# Fitting a nanobody to a PadR family regulator

How does a binder cover a surface where greasy side chains lie right beside charges of both signs? Burying the nonpolar atoms is favorable, but a charge stripped of its water needs a partner in return. That was the problem at this site on a PadR family transcriptional regulator from Bacillota, and the binder was a nanobody of 126 residues.

The target sequence, possibly one domain of the protein: MNSKYERQLKKGVLEILVLKLLDQQTMYGYQIIQTLKDYSNSMFLLKEGTLYPILYRLEDEGCLTSFWNHSDSKDVPKKFYKITEKGKQTLKELIDLWTVFSLEVSKILEDSKDE

The starting nanobody: DVQLVESGGGLVQAGGSLRLSCAASGFAFSLVDMYWGRQAPGKGREWVSGIDPRTLSTAYASSVKGRFTISRDNAKNTLYLQMNNLKPEDTALYYCVKELDIDEDGSDNYDDGFYWGQGTQVTVSS

In silico complex, binder last:
Amino acid sequence: MNSKYERQLKKGVLEILVLKLLDQQTMYGYQIIQTLKDYSNSMFLLKEGTLYPILYRLEDEGCLTSFWNHSDSKDVPKKFYKITEKGKQTLKELIDLWTVFSLEVSKILEDSKDE
Amino acid sequence: DVQLVESGGGLVQAGGSLRLSCAASGFAFSLVDMYWGRQAPGKGREWVSGIDPRTLSTAYASSVKGRFTISRDNAKNTLYLQMNNLKPEDTALYYCVKELDIDEDGSDNYDDGFYWGQGTQVTVSS
């Protein structure tokens, strides 16, 4: 698969997927990366150069908050991201939009004109 | 390639000060949290401090809070640790640390999602 086309297709959905993961569980950055890789059978390999701009935009929009986990002095501290109530509402809207969008795209891609 | 190169360690008397530096390359330093960790002789690795790239908010282990100050210069891709009022128990190999990216590198990824640099030795004599 050409990486240019794959990247273009993924661009519109990554924000929705990050929000969805955080709706299921509060996570730190590496955990988000690994969880998305595992859930998608490596279809979505989210690099930090892509992940963190998404997280920061979502935080600036009020969809996420972040905090340091200070639970144990032996482990490296982790900065966790948590979805807000606004984030949950935004996620619902994005899922609804994606559902309609993907259906309409599929209708156009269907080869019904060859009739 | 990710590279984290620490410097500024040395021998210092108790009560003294040192400033550590970490030159970072191979990743988007200004987008990610950065950390200092350490490993005392015969002990496991432990965290020391962390710092956010945007807000510059910080976290410290209780054993160093009030004595150590983490800072960063995003324009120079450099992380710093100012260590004051050093104690013999601060003797350790000090590491610059970052969360792993999903990169395909063959480098060793030892500590549950973190990359630890080369280390710089700090020795505090009584």

Every structure here was computed, and every gain or loss of binding was a prediction rather than a measurement. Residues are numbered sequentially along each chain, without an antibody numbering scheme.

The site took in a helical face of the target, from about G29 to D60, the strand residues W68 and K79, and the loop between those two. The nanobody met it with all three CDR loops and part of its framework. Each trial was compared with the parent sequence, meaning the best design up to that point.

## Trial 1: I102E

With I102E, in CDR3, predicted binding was much weaker. The isoleucine had rested among the target's I33, L45, K37 and K47, and the variant could not be placed reliably on the target. Two nearby lysines might seem to invite a glutamate, but their long hydrocarbon stems also make a nonpolar surface, which probably suited isoleucine better. The swap was dropped.

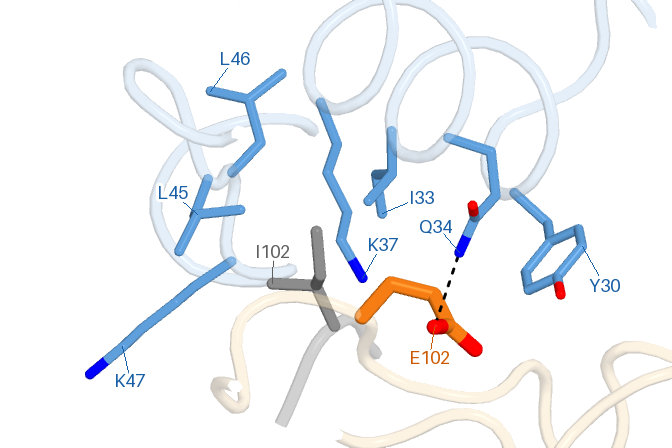
The I102E swap near target I33, K37, L45 and K47, with the old side chain in gray, the new one in orange and target residues in blue. Only one of the repeated predictions is pictured each time, with dashes for its possible hydrogen bonds; the text follows the consensus of the predictions, so the two can differ.

## Trial 2: Y35R, I102R and F114S

Y35R, I102R and F114S together were predicted to bind far more weakly. Each removed a side chain that had covered nonpolar surface: Y35 in CDR1 lay against the target's W68, V76 and P77, I102 by target I33 and L45, and F114 in CDR3 along target V76 and K78. No dependable complex emerged. Trading so much nonpolar contact for polar groups was a plausible cause, though no one swap could be blamed, and none was kept.

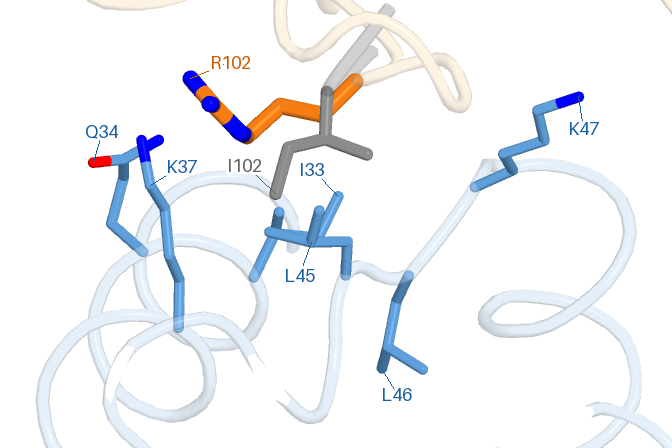
The I102R swap, shown with target I33, K37, L45 and K47.

## Trial 3: D33F

D33F, in CDR1, made predicted binding much weaker. The aspartate had formed a salt bridge with the target's K79 while touching its W68. A phenylalanine could not pair with that lysine and may also have been too bulky, although the modelled complex was too uncertain to show this. The parent sequence kept D33.

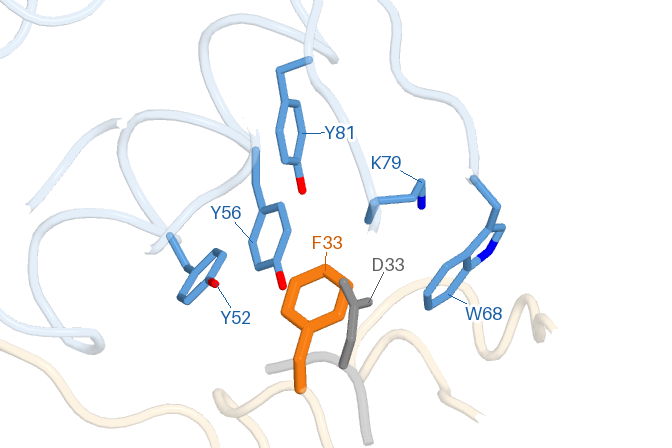
The D33F swap among target Y52, Y56, W68 and K79.

## Trial 4: S57A

The CDR2 swap S57A was predicted to bind more tightly. The serine had made a hydrogen bond to the target's W68, whereas the alanine only grazed that ring, and the nanobody's D33 now settled against target K79. A hydrogen bond at an interface replaces one to water, so it can be worth little, and perhaps this one was. The contacts did not fully explain the gain. S57A entered the parent sequence.

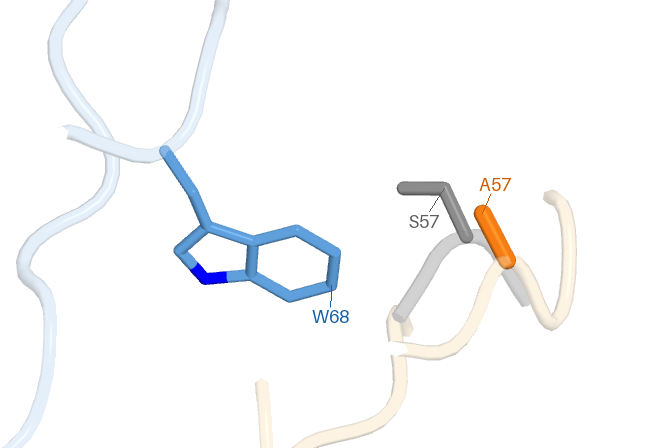
The S57A swap beside target W68.

## Trial 5: A28P

Predicted binding was stronger with A28P, in CDR1. Alanine had scarcely reached the target's E48, while the proline ring sat against it. Proline also restricts the backbone, so it may have both added contact and steadied the loop. This swap was carried forward alongside S57A.

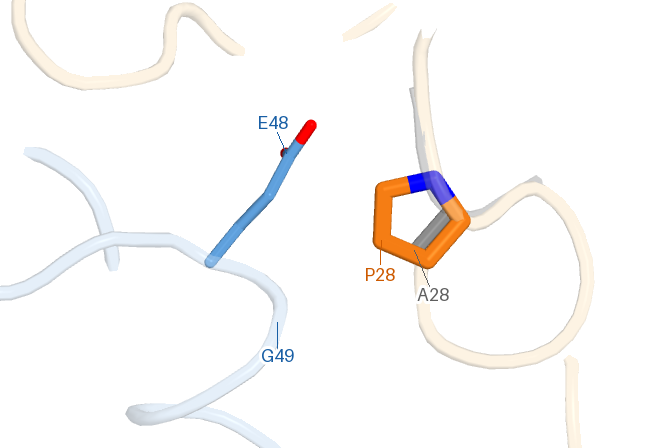
The A28P swap next to target E48 and G49.

## Trial 6: Y35L, V97I and I102E

The combination of Y35L, V97I and I102E gave much weaker predicted binding. The nanobody's Y35 had covered target W68, V76 and P77 and made a hydrogen bond to the P77 backbone, which a leucine side chain could not do. V97, in CDR3, had only brushed target V76. The variant found no convincing placement, but I102E alone had already had that effect, so little could be learned about the other two swaps. All were discarded.

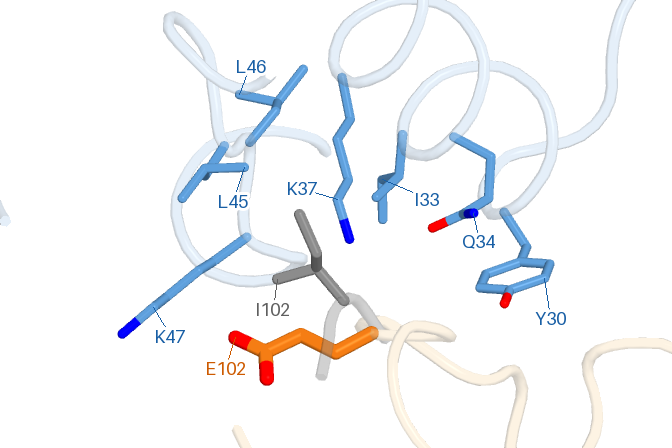
The I102E swap near target I33, K37, L45 and K47, with the variant laid onto the earlier design's pose.

## Trial 7: D105E

D105E, in CDR3, left predicted binding about the same. The aspartate had made no lasting contact with the target. Glutamate, one carbon longer, lay against target Y30 and formed hydrogen bonds with Y30 and Q34, while the nanobody's D103 gained a salt bridge to target K47. Such polar contacts may only have repaid the cost of displacing water and ordering flexible side chains. The parent sequence stood.

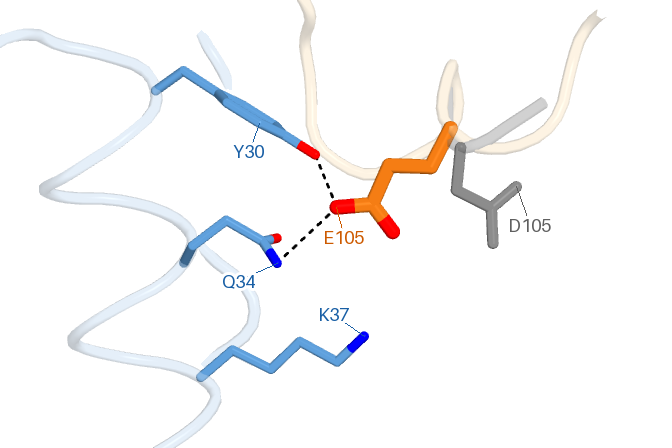
The D105E swap with target Y30, Q34 and K37.

## Trial 8: V32L, Y35R and V97K

A variant carrying V32L, Y35R and V97K was predicted to bind far more weakly. V32, in CDR1, had fitted against the target's E48 and Y52, while Y35 and, marginally, V97 had faced target V76. The new swaps put two positive charges near that nonpolar residue, in a region already holding target K78 and K79. That may have been unfavorable, but there was no trustworthy complex to inspect and the effects could not be separated. None was retained.

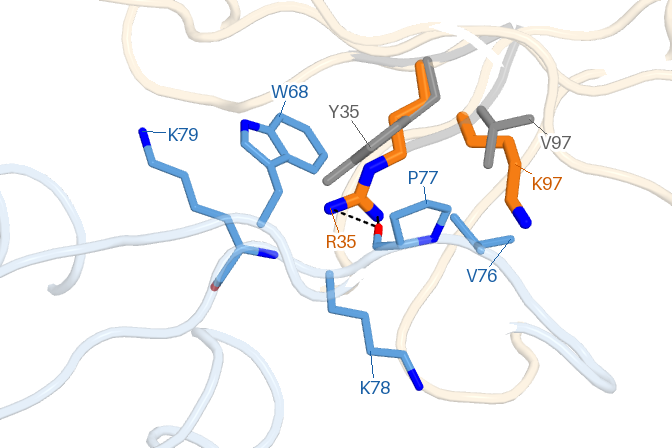
The Y35R and V97K swaps near target W68, V76, P77, K78 and K79.

## Trial 9: F114Y

With F114Y, predicted binding was essentially unchanged. Phenylalanine had touched the target's V76 and K78. Tyrosine stayed on V76, lost the K78 contact and gained a hydrogen bond to the backbone of target P77. It looked like an even exchange, with either ring able to cover the valine, and F114 remained.

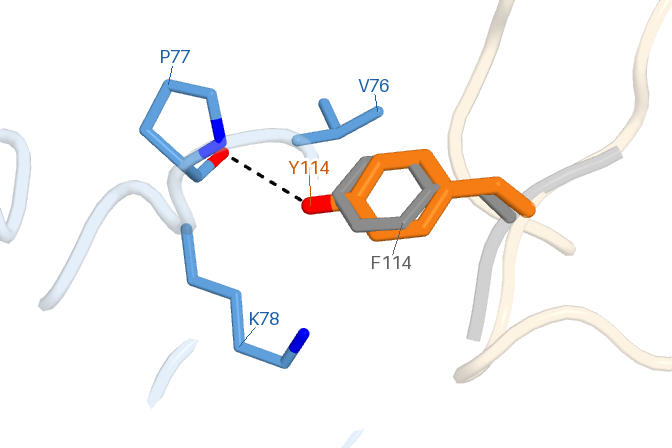
The F114Y swap beside target V76, P77 and K78.

## Trial 10: I102V

I102V made no real difference to predicted binding. The shorter valine still reached the target's I33 and K47 but no longer met K37 or L45. Set beside the glutamate result, this suggested that nonpolar character mattered more here than filling the whole space. The parent sequence kept its isoleucine.

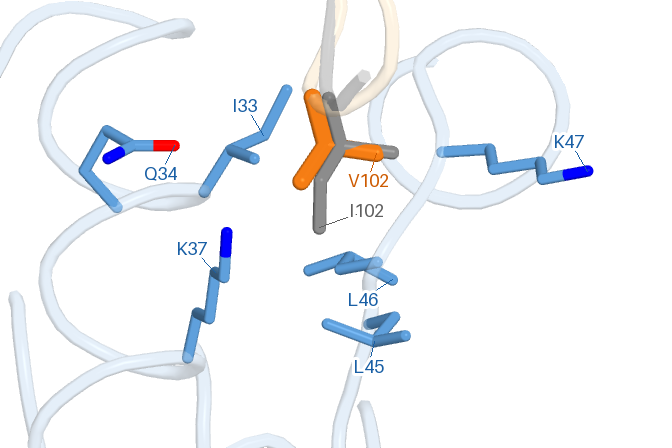
The I102V swap near target I33, K37, L45 and K47.

## Trial 11: D101H

Predicted binding was weaker after D101H, in CDR3. The aspartate had sat near the like charge of the target's E48, but it had also leaned on target K47 and made a hydrogen bond to the E48 backbone. Histidine touched only E48, without that bond, and the neighboring I102 lost contact with target K37 and L45. The nanobody's E99 gained a hydrogen bond to target Y52, evidently too little to compensate. The aspartate seemed to help seat the loop, and it stayed.

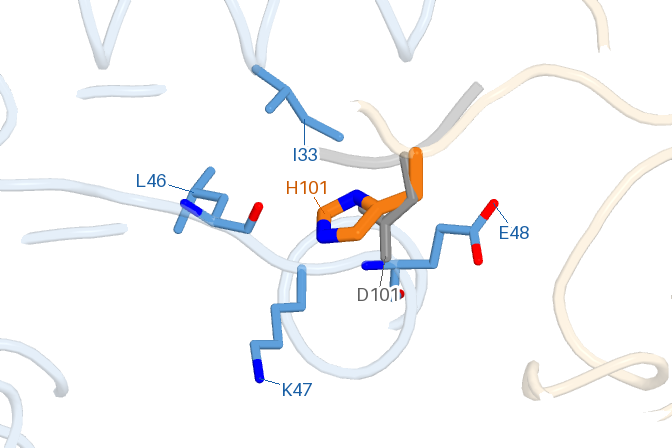
The D101H swap with target I33, L46, K47 and E48.

## Trial 12: I102L, D105E and Y110A

Three CDR3 swaps, I102L, D105E and Y110A, together gave stronger predicted binding. Leucine kept the contacts with the target's I33 and L45 and gave up those with K37 and K47. E105 again lay against target Y30 and formed a hydrogen bond with it, while position 110 had no persistent contact before or after. Elsewhere, the nanobody's D103 paired with target K47 and its E99 bonded to target Y52.

D105E had been neutral alone, and the other two were never tried separately, so the credit belonged to the combination. All three joined the parent sequence.

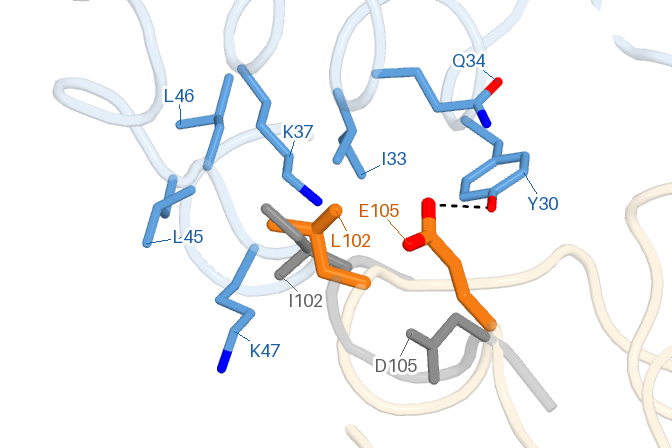
The I102L and D105E swaps near target Y30, I33, L45 and K47.

## Trial 13: F27Y

F27Y, in CDR1, was predicted to bind about as tightly as the parent sequence. Both rings made only glancing contact with the target's E48, and the added hydroxyl found no partner on the target. The swap was not adopted.

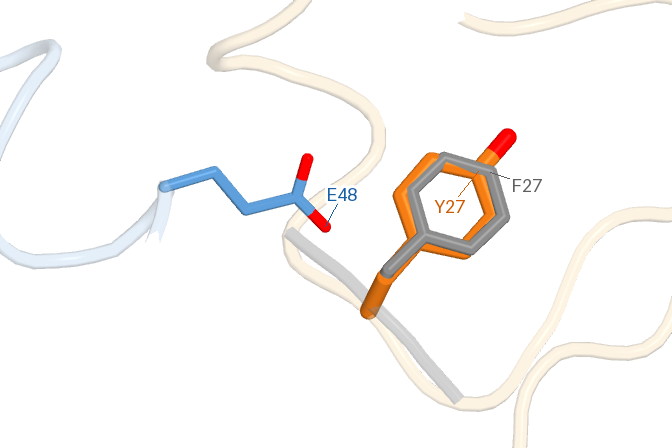
The F27Y swap near target E48.

## Trial 14: D101Y

D101Y was predicted to bind much more weakly. Yet the tyrosine itself made more contacts than the aspartate had, reaching the target's I33 and forming hydrogen bonds to the backbone of L46 and K47 as well as E48. Its neighbors shifted: L102 left target L45 and touched Q34, and D103 lost its salt bridge to target K47. As with histidine, a larger side chain seemed to unseat the loop, although the contacts hardly accounted for so large a loss. D101 was retained.

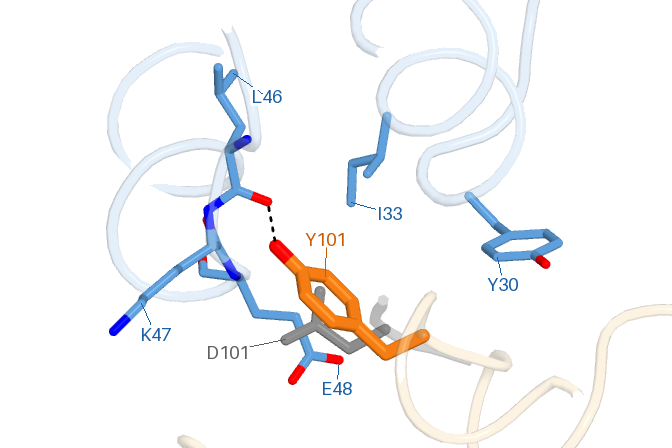
The D101Y swap among target Y30, I33, L46, K47 and E48.

## Trial 15: Y35G

Y35G weakened predicted binding. In the parent sequence, the tyrosine covered the target's W68, V76 and P77, with hydrogen bonds to W68 and the P77 backbone. Glycine kept none of this. The framework residue W47 also lost target K74 and D75 and met H70 instead, while D33 shifted toward target W68. The tyrosine probably helped hold the target's loop against the framework, and it was kept.

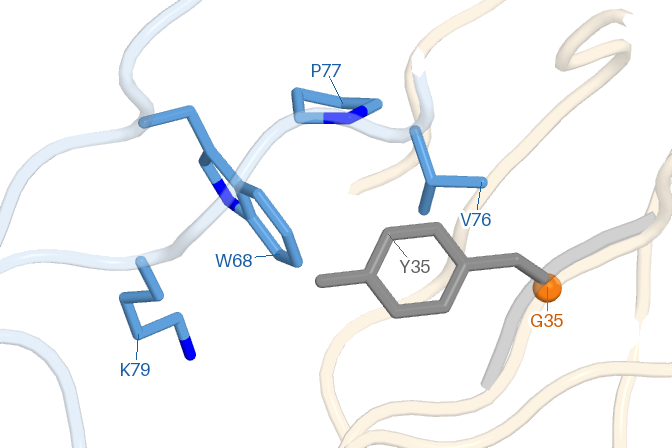
The Y35G swap beside target W68, V76, P77 and K79.

## Trial 16: V32N, A59Y and K98Y

With V32N, A59Y and K98Y, predicted binding was far weaker. The swaps made V32 polar where it had met the target's E48 and Y52, put a large ring where A59 of CDR2 had touched target W68, and removed the salt bridge between K98 of CDR3 and target E48. Any of these could have contributed, and the modelled arrangement was too doubtful to tell them apart. The parent sequence was unchanged.

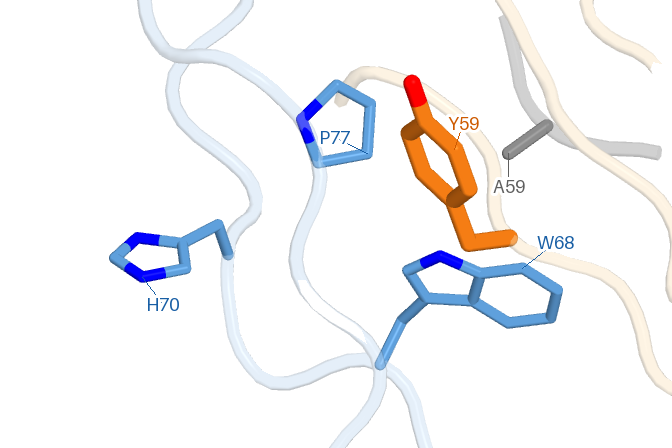
The A59Y swap near target W68, H70 and P77.

## Trial 17: D33I

The D33I variant was predicted to bind more weakly. Isoleucine touched the target's W68 and K79 but could not make the salt bridge to K79. The nanobody's Y35 and A59 also lost interactions with target W68, and its E99 lost contact with target Y30. Both nonpolar replacements for D33 had now lowered predicted binding, which pointed to the charge pair, with phenylalanine's bulk perhaps explaining its larger penalty. The aspartate remained.

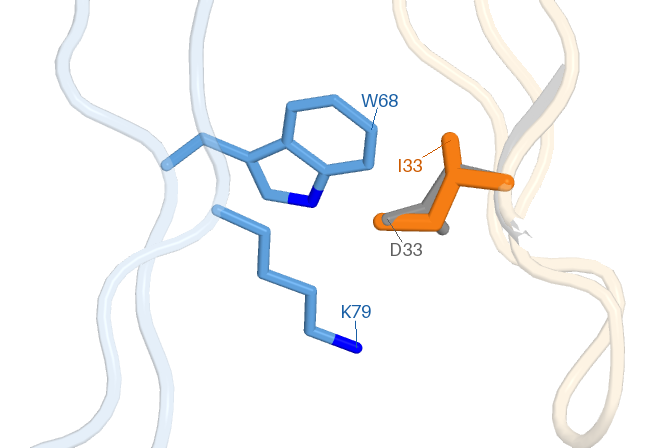
The D33I swap with target W68 and K79.

## Trial 18: Y35M

Y35M gave weaker predicted binding. Methionine still touched the target's W68 and V76, but it missed P77 and made neither of tyrosine's hydrogen bonds. As with glycine, the nanobody's W47 slipped from target K74 and D75 toward H70, and this time A59 also lost target W68. Nonpolar bulk alone seemed insufficient where tyrosine offered both a flat ring and a hydroxyl. The swap was dropped.

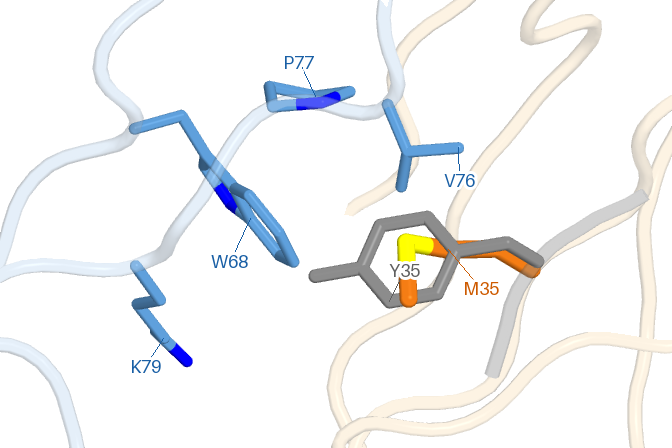
The Y35M swap beside target W68, V76, P77 and K79.

## The resulting design

The best design overall came from trial 12 and carried A28P, S57A, I102L, D105E and Y110A. It was predicted to bind far more tightly than the starting nanobody, and its modelled interface was well defined.

Its sequence: DVQLVESGGGLVQAGGSLRLSCAASGFPFSLVDMYWGRQAPGKGREWVSGIDPRTLATAYASSVKGRFTISRDNAKNTLYLQMNNLKPEDTALYYCVKELDLDEEGSDNADDGFYWGQGTQVTVSS

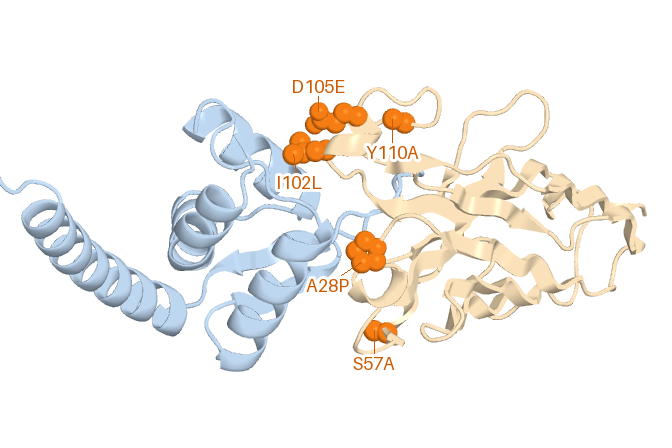
The final complex, with the target in pale blue, the nanobody in pale orange and the side chains that differ from the start as orange spheres.

## What this target wants from a binder

The predictions favored matching each patch of the target on its own terms. Target W68, V76 and P77 were best served by tyrosine at binder position 35, with framework W47 along the adjoining loop and either phenylalanine or tyrosine at 114. The patch around target I33 and L45 called for an aliphatic residue at 102, where isoleucine, valine and, in combination, leucine all served. Target K79 favored aspartate at 33, and the backbone at target E48 favored the compact aspartate at 101, despite the like charge nearby.

Around these, the predictions preferred proline at binder position 28 and alanine at 57. Salt bridges from binder D52 to target K79, binder R54 to target E59 and D60, and binder K98 to target E48 were present in both the first and final models, but none was tested alone.

The predictions argued against glutamate at 102, nonpolar replacements at 33, rings at 101 and giving up the tyrosine at 35. They also gave little reason to collect hydrogen bonds for their own sake: a swap's new contacts had to be weighed against what its neighbors lost.